# Substitutions in a nanobody modelled against a Bacillus polyketide cyclase

Target, a polyketide cyclase from Bacillus: MWKYEYTAISDAAPEEIWKYYQHPESWKQWDAGITSASLKGPFQNETEGALLLRGNTVPFWLEHVEKHQSFSVISHLPNTNVKMEFYHVLQKRQEGLNITHGVVLEGAEAKKWGEKIGQELSKDIPESVNCLVRLCKGMLK

Starting nanobody, numbered sequentially along the chain: QVQLQESGGGLVQPGGSLRLSCAASGTISSRSSMGWYRQAPGKERELVASIYHFGKITYAESVEGRFTISRDNVKNTLYLQMNSLKPEDTAMYYCRDYRSDSWGQGTQVTVSS

Here is the predicted structure of the unmutated complex.
Amino acid sequence: MWKYEYTAISDAAPEEIWKYYQHPESWKQWDAGITSASLKGPFQNETEGALLLRGNTVPFWLEHVEKHQSFSVISHLPNTNVKMEFYHVLQKRQEGLNITHGVVLEGAEAKKWGEKIGQELSKDIPESVNCLVRLCKGMLK
Amino acid sequence: QVQLQESGGGLVQPGGSLRLSCAASGTISSRSSMGWYRQAPGKERELVASIYHFGKITYAESVEGRFTISRDNVKNTLYLQMNSLKPEDTAMYYCRDYRSDSWGQGTQVTVSS
Repeated sequence: MWKYEYTAISDAAPEEIWKYYQHPESWKQWDAGITSASLKGPFQNETEGALLLRGNTVPFWLEHVEKHQSFSVISHLPNTNVKMEFYHVLQKRQEGLNITHGVVLEGAEAKKWGEKIGQELSKDIPESVNCLVRLCKGMLK
Repeated sequence: QVQLQESGGGLVQPGGSLRLSCAASGTISSRSSMGWYRQAPGKERELVASIYHFGKITYAESVEGRFTISRDNVKNTLYLQMNSLKPEDTAMYYCRDYRSDSWGQGTQVTVSS
């Protein structure tokens, strides 16, 4: 297993962040690794879609879709048995809304591939969170 | 596929504690994410807590700091430790296995005021 995540705190309501999550055509606005994304159905568990990620078309499906709380994009690293999960979690805390984005690689070769390409997979994660914080800035504290 | 059986519900006074168990059987995978949900009469089912297959844990705001989700992969059992129970926690509690999208039949928790 190889894993990376980043968390920032926002004064936004979960609903405001969720508007960006539930519209895959808008993911490129806050995730610089994504050129385009589309779904073949509603934003819910098991719905399939496709990403254009770093020049590659990557099929995916959704898991852990819980309205205003979480969703995950599940795919496979091409030409490997490595499963990729990009998770997104919103957690209300006393100090504000925690926004966490992360990536996990799993499979027999996950550690090897994590060492090889993990930094490239994860390099845009901190800015993806910070971008959402800025996009929703100005909500009541 | 996966069969889930909840236990440990009951009647408890406000401020009390309960520990729910969810035993998984059938075609079992220790790599599945799992969660606890609850449904009060006349309300929609809501997520209470979840545990991802890679160990990340999330809680609904209403239970944060009072409830603890955990799992025993050897026994294939999911737990929910519920402390500082309130009348608002009264509901049928369900265990879910995300990979198979399986649900248990539920265990009733009643917090009498």

All structures and outcomes here are computed predictions, and none has been measured in the laboratory.

## Mutant 1: Y52D + Y98T

Y52D + Y98T ranks far worse than the starting design, which remains the incumbent. The binder's Y52, in CDR2, and Y98, in CDR3, both rest against the target's H64. The mutant cannot be placed reliably on the target. Stripping the aromatic rings from around the histidine is a plausible cause, but the effects of the two substitutions cannot be separated.

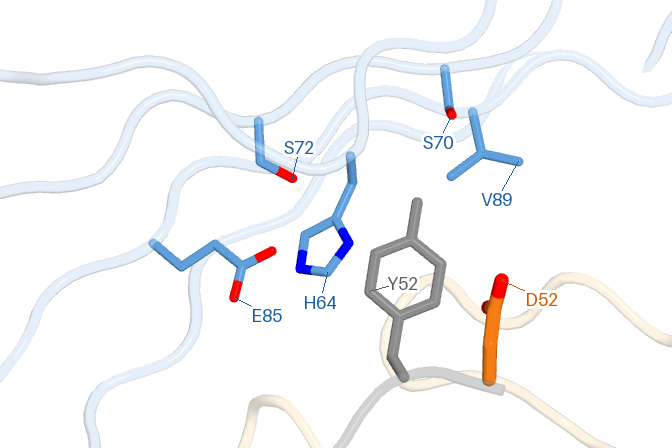
Y52D near target H64, S70, S72, E85 and V89, with the old side chain in gray, the new one in orange and target residues in blue. These views use one predicted model apiece and draw its polar contacts as dashes; the text follows the consensus of the predictions, so the two can differ.

## Mutant 2: S33A

S33A leaves predicted binding essentially unchanged, and the incumbent stays. In CDR1, S33 hydrogen-bonds to the target's H64, whereas alanine only grazes it.

The binder shifts, losing the packing of F54, K56 and Y98 against target M1, Y87 and H64, respectively. Its R31 gains a salt bridge to E63 and a backbone hydrogen bond to H64, though it also approaches the like-charged K83. These gains and losses may roughly cancel.

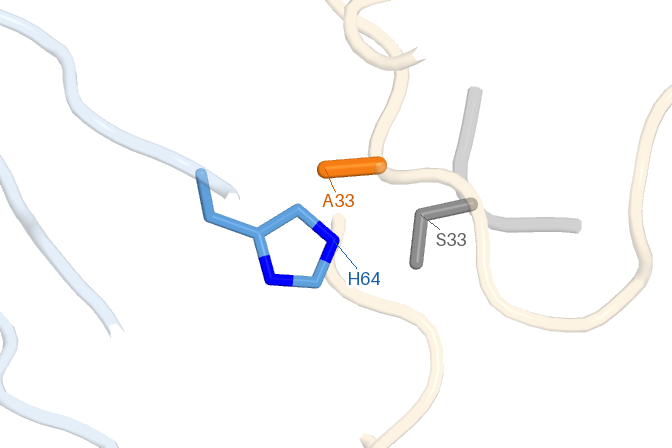
S33A beside target H64.

## Mutant 3: Y52Q

Y52Q is a far poorer predicted binder than the incumbent. Tyrosine lays a broad, rigid ring against the target's H64, and with glutamine no dependable complex emerges. A flexible amide can form hydrogen bonds, but apparently cannot stand in for that ring.

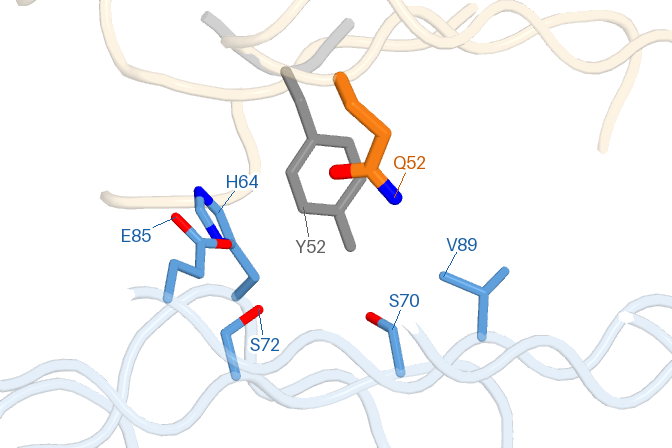
Y52Q with target H64, S70, S72, E85 and V89.

## Mutant 4: S33E

S33E is predicted to be severely damaging. The serine that hydrogen-bonds to target H64 becomes a longer, charged residue, and the binder's position becomes uncertain. Since alanine is tolerated, loss of the hydroxyl is an unlikely explanation. Glutamate may be too large, or its charge may be unwelcome near the target's E63.

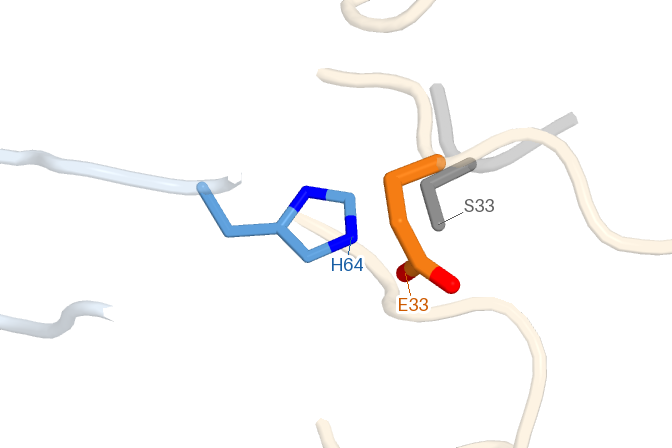
S33E next to target H64.

## Mutant 5: F54V

With F54V, predicted binding is greatly reduced. The incumbent's F54 reaches from CDR2 to the target's M1, Y87 and V104, while the mutant has no reliable docking arrangement. Valine is still hydrophobic, but is probably too short to cover this patch.

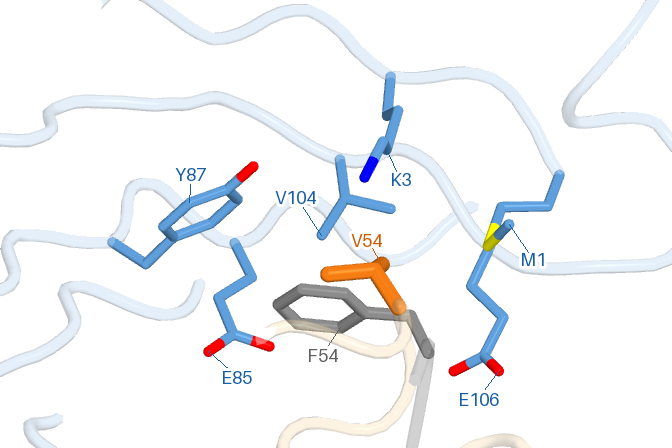
F54V among target M1, K3, E85, Y87, V104 and E106.

## Mutant 6: R96Q

R96Q ranks far below the incumbent. In CDR3, R96 forms a salt bridge with the target's E66. Glutamine is polar but shorter and uncharged, and the modelled complex is no longer trustworthy. This suggests that the binder relies on a positive charge reaching E66.

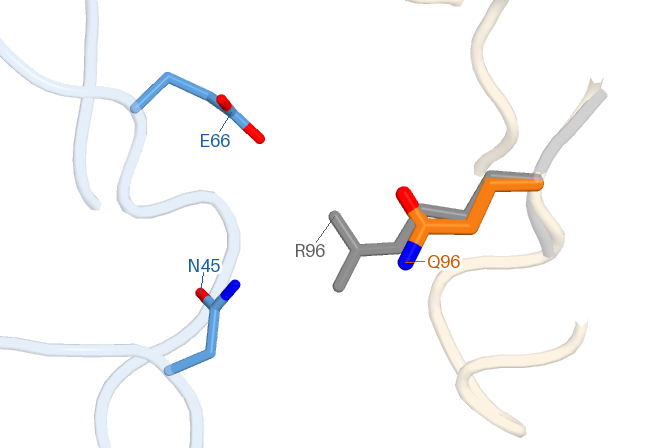
R96Q laid onto the earlier design's pose, with target N45 and E66.

## Mutant 7: I57T + R96L

I57T + R96L is a much poorer predicted binder. The CDR2 residue I57 only brushes the target's Q91, whereas R96 pairs with E66, which leucine cannot do. No convincing complex is obtained. Loss of the salt bridge would fit the R96Q result, although I57T may also contribute.

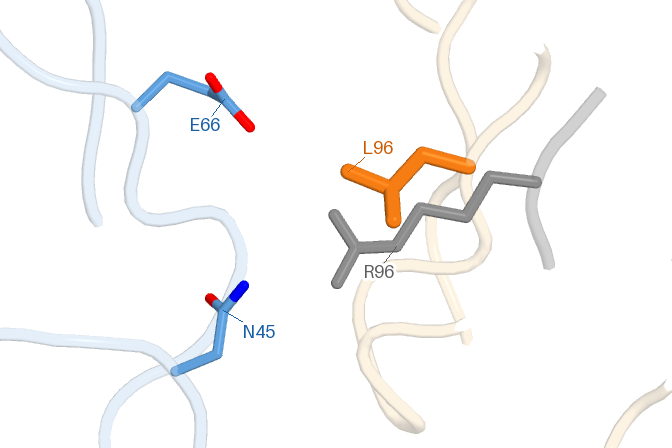
R96L with target N45 and E66.

## Mutant 8: F54I + K56P

F54I + K56P ranks far worse than the incumbent. Besides replacing the ring that meets target M1, Y87 and V104, it removes the binder's K56, which forms a salt bridge with E5 and lies along Y87 and V89. The mutant's placement is unresolved. Proline lacks lysine's charge and reach and could distort CDR2, but either substitution might be responsible.

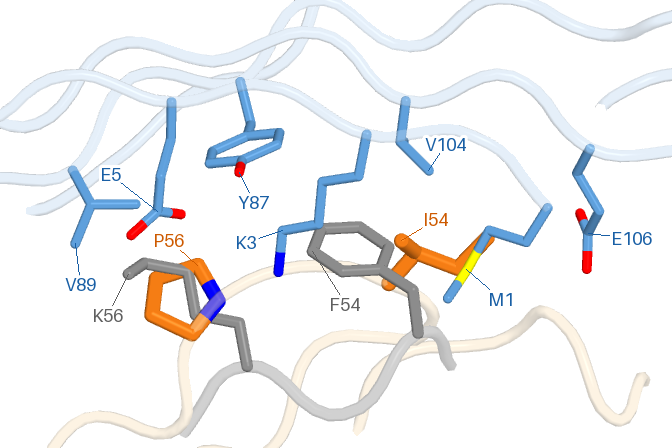
F54I + K56P with target M1, K3, E5, Y87, V89, V104 and E106.

## Mutant 9: Y52I

Y52I sharply reduces predicted binding. The tyrosine against target H64 gives way to a branched aliphatic side chain, and the binder finds no credible fit. Since polar glutamine and nonpolar isoleucine fare similarly, the size and flat shape of the ring seem to matter more than polarity alone.

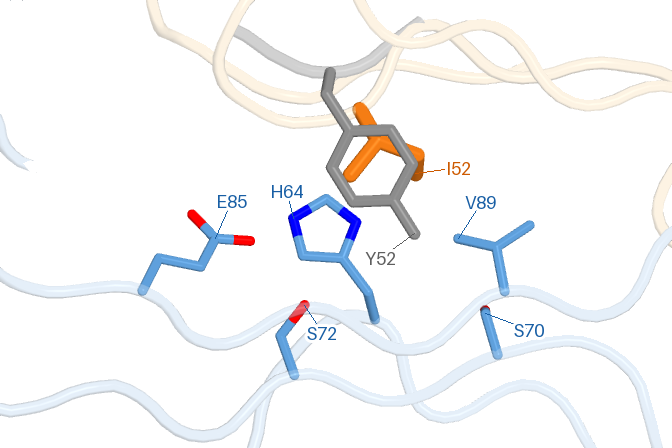
Y52I superimposed on the earlier design's pose, with target H64, S70, S72, E85 and V89.

## Mutant 10: Y98W + D101Q

Y98W + D101Q ranks better and becomes the incumbent. Both substitutions lie in CDR3. Tryptophan keeps the tyrosine's contact with target H64 and extends to N45. D101 has no persistent partner, whereas Q101 lightly touches the target's N45 and E46. Elsewhere, the binder's R31 gains a salt bridge to E106.

The larger ring may cover more surface, and removing a negative charge may ease the approach to acidic E46 and E66. Neither substitution is tested alone, so the credit belongs to the pair.

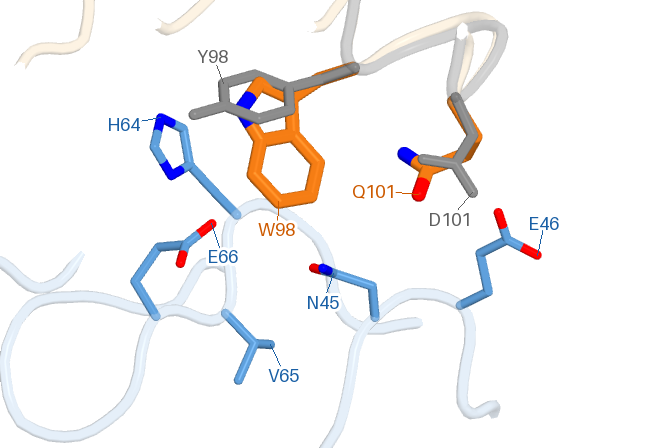
Y98W + D101Q with target N45, E46, H64, V65 and E66.

## Mutant 11: Y52Q

Y52Q, now made alongside W98 and Q101, is predicted to be highly damaging. The binder's Y52 still leans on target H64 in the incumbent, and replacing it again leaves the complex ill-defined. The altered CDR3 evidently does not compensate for the missing ring.

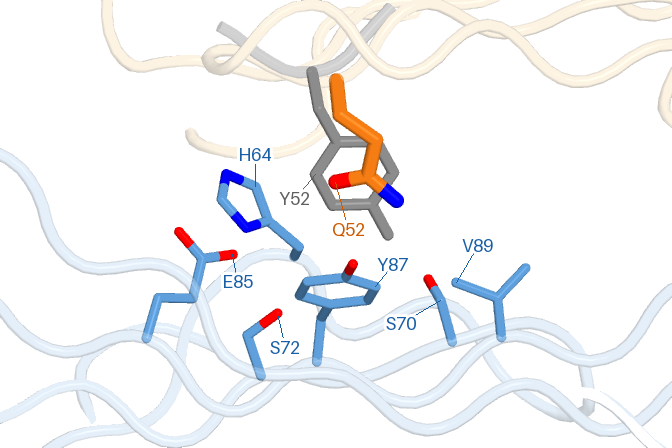
Y52Q with target H64, S70, S72, E85, Y87 and V89.

## Mutant 12: T58N

T58N ranks worse than the incumbent and is not kept. In CDR2, threonine makes glancing contact with the target's V89 and Q91. Asparagine also skims Q69 and L90 without engaging any of them firmly, and the salt bridge from binder R31 to target E106 disappears. That loss may contribute, but the local contacts do not clearly explain the outcome.

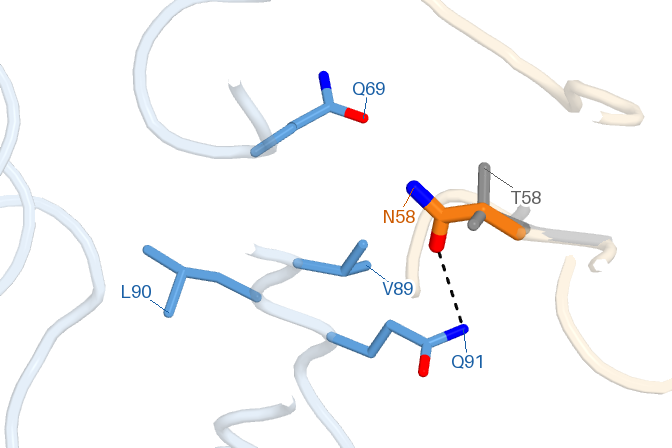
T58N with target Q69, V89, L90 and Q91.

## Mutant 13: F54A

F54A is a far poorer predicted binder than the incumbent. A methyl group replaces the ring that spans target M1, Y87 and V104, and no reliable binding mode is found. Together with F54V, this suggests that the patch needs a large hydrophobic side chain.

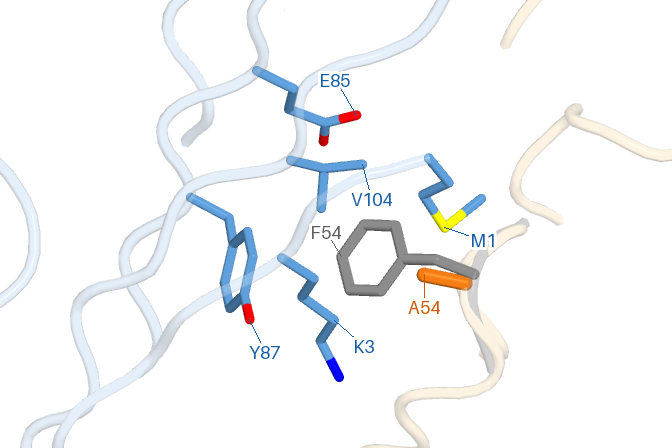
F54A overlaid on the earlier design's pose, with target M1, K3, E85, Y87 and V104.

## Mutant 14: Y59D

Y59D improves predicted binding and joins W98 and Q101 in the incumbent. At the end of CDR2, tyrosine makes only marginal contact with the target's Q91, whereas aspartate forms a salt bridge with R93. The likely benefit is that a little-used ring gives way to a charge complementary to its surroundings.

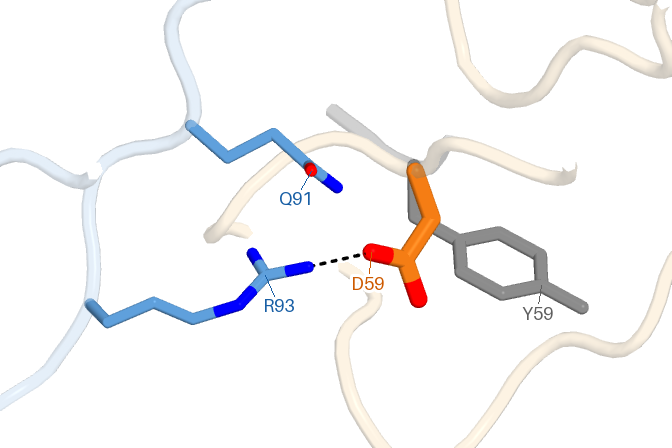
Y59D with target Q91 and R93.

## Mutant 15: W98L

W98L is predicted to be advantageous and becomes the incumbent. Tryptophan rests on the target's H64, whereas leucine lies against E66 and hydrogen-bonds to N45 through the backbone.

Other contacts rearrange. The binder's framework residue Y37 trades packing against E66 for a hydrogen bond to Q69, and Y52 now both touches and hydrogen-bonds to S70. Binder F54 loses contact with M1, and K56 with Y87. Leucine may let the whole surface settle differently, so the gain cannot be assigned to one contact.

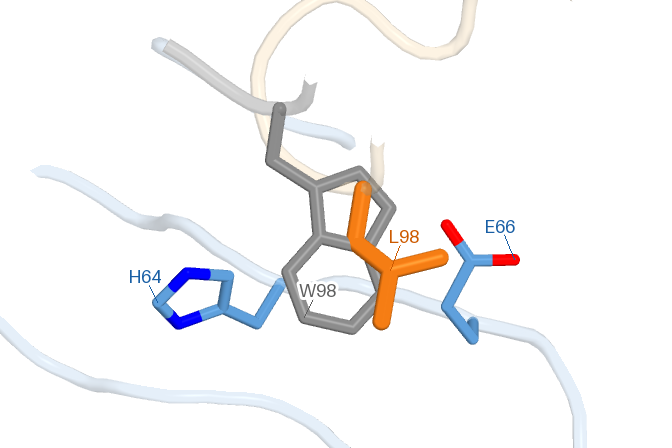
W98L with target H64 and E66.

## The resulting design

The best design overall is mutant 15, which differs from the start by Y59D + Y98L + D101Q. It ranks far better than the starting nanobody, and its interface is predicted with confidence.

Final sequence: QVQLQESGGGLVQPGGSLRLSCAASGTISSRSSMGWYRQAPGKERELVASIYHFGKITDAESVEGRFTISRDNVKNTLYLQMNSLKPEDTAMYYCRDLRSQSWGQGTQVTVSS

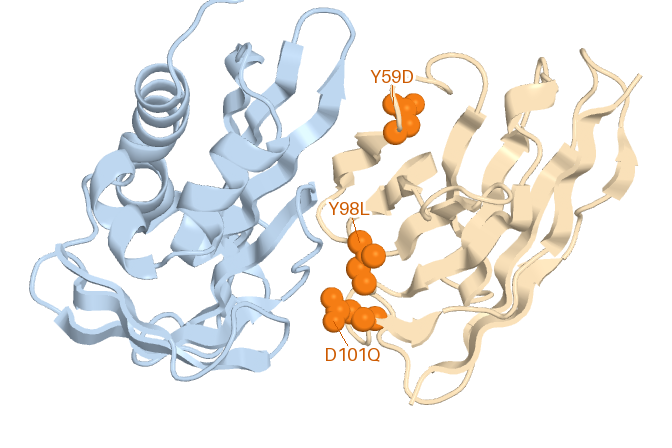
The whole final complex, with the target in pale blue, the binder in pale orange and side chains that differ from the start as orange spheres.

## What this target wants from a binder

The predictions favor aromatic side chains at binder positions 52 and 54. In the final model, Y52 meets target S70, and F54 covers E85, Y87, V89 and V104. Every mutant with a smaller, nonaromatic residue at either position ranks far worse.

They also favor complementary charges: R96 opposite target E66, and D59 opposite R93, which the binder's E64 also engages. Binder K56 pairs with E5 and R31 with E106, although neither residue's role is tested in isolation.

Position 33, beside target H64, appears to need a small side chain such as serine or alanine. At position 98, leucine is preferred to tryptophan, with neutral Q101 nearby hydrogen-bonding to target E66 and the V65 backbone.

The changes to avoid, according to these predictions, are removing the rings at 52 and 54, neutralizing R96, placing glutamate at 33, combining F54I with K56P and, less severely, replacing T58 with asparagine.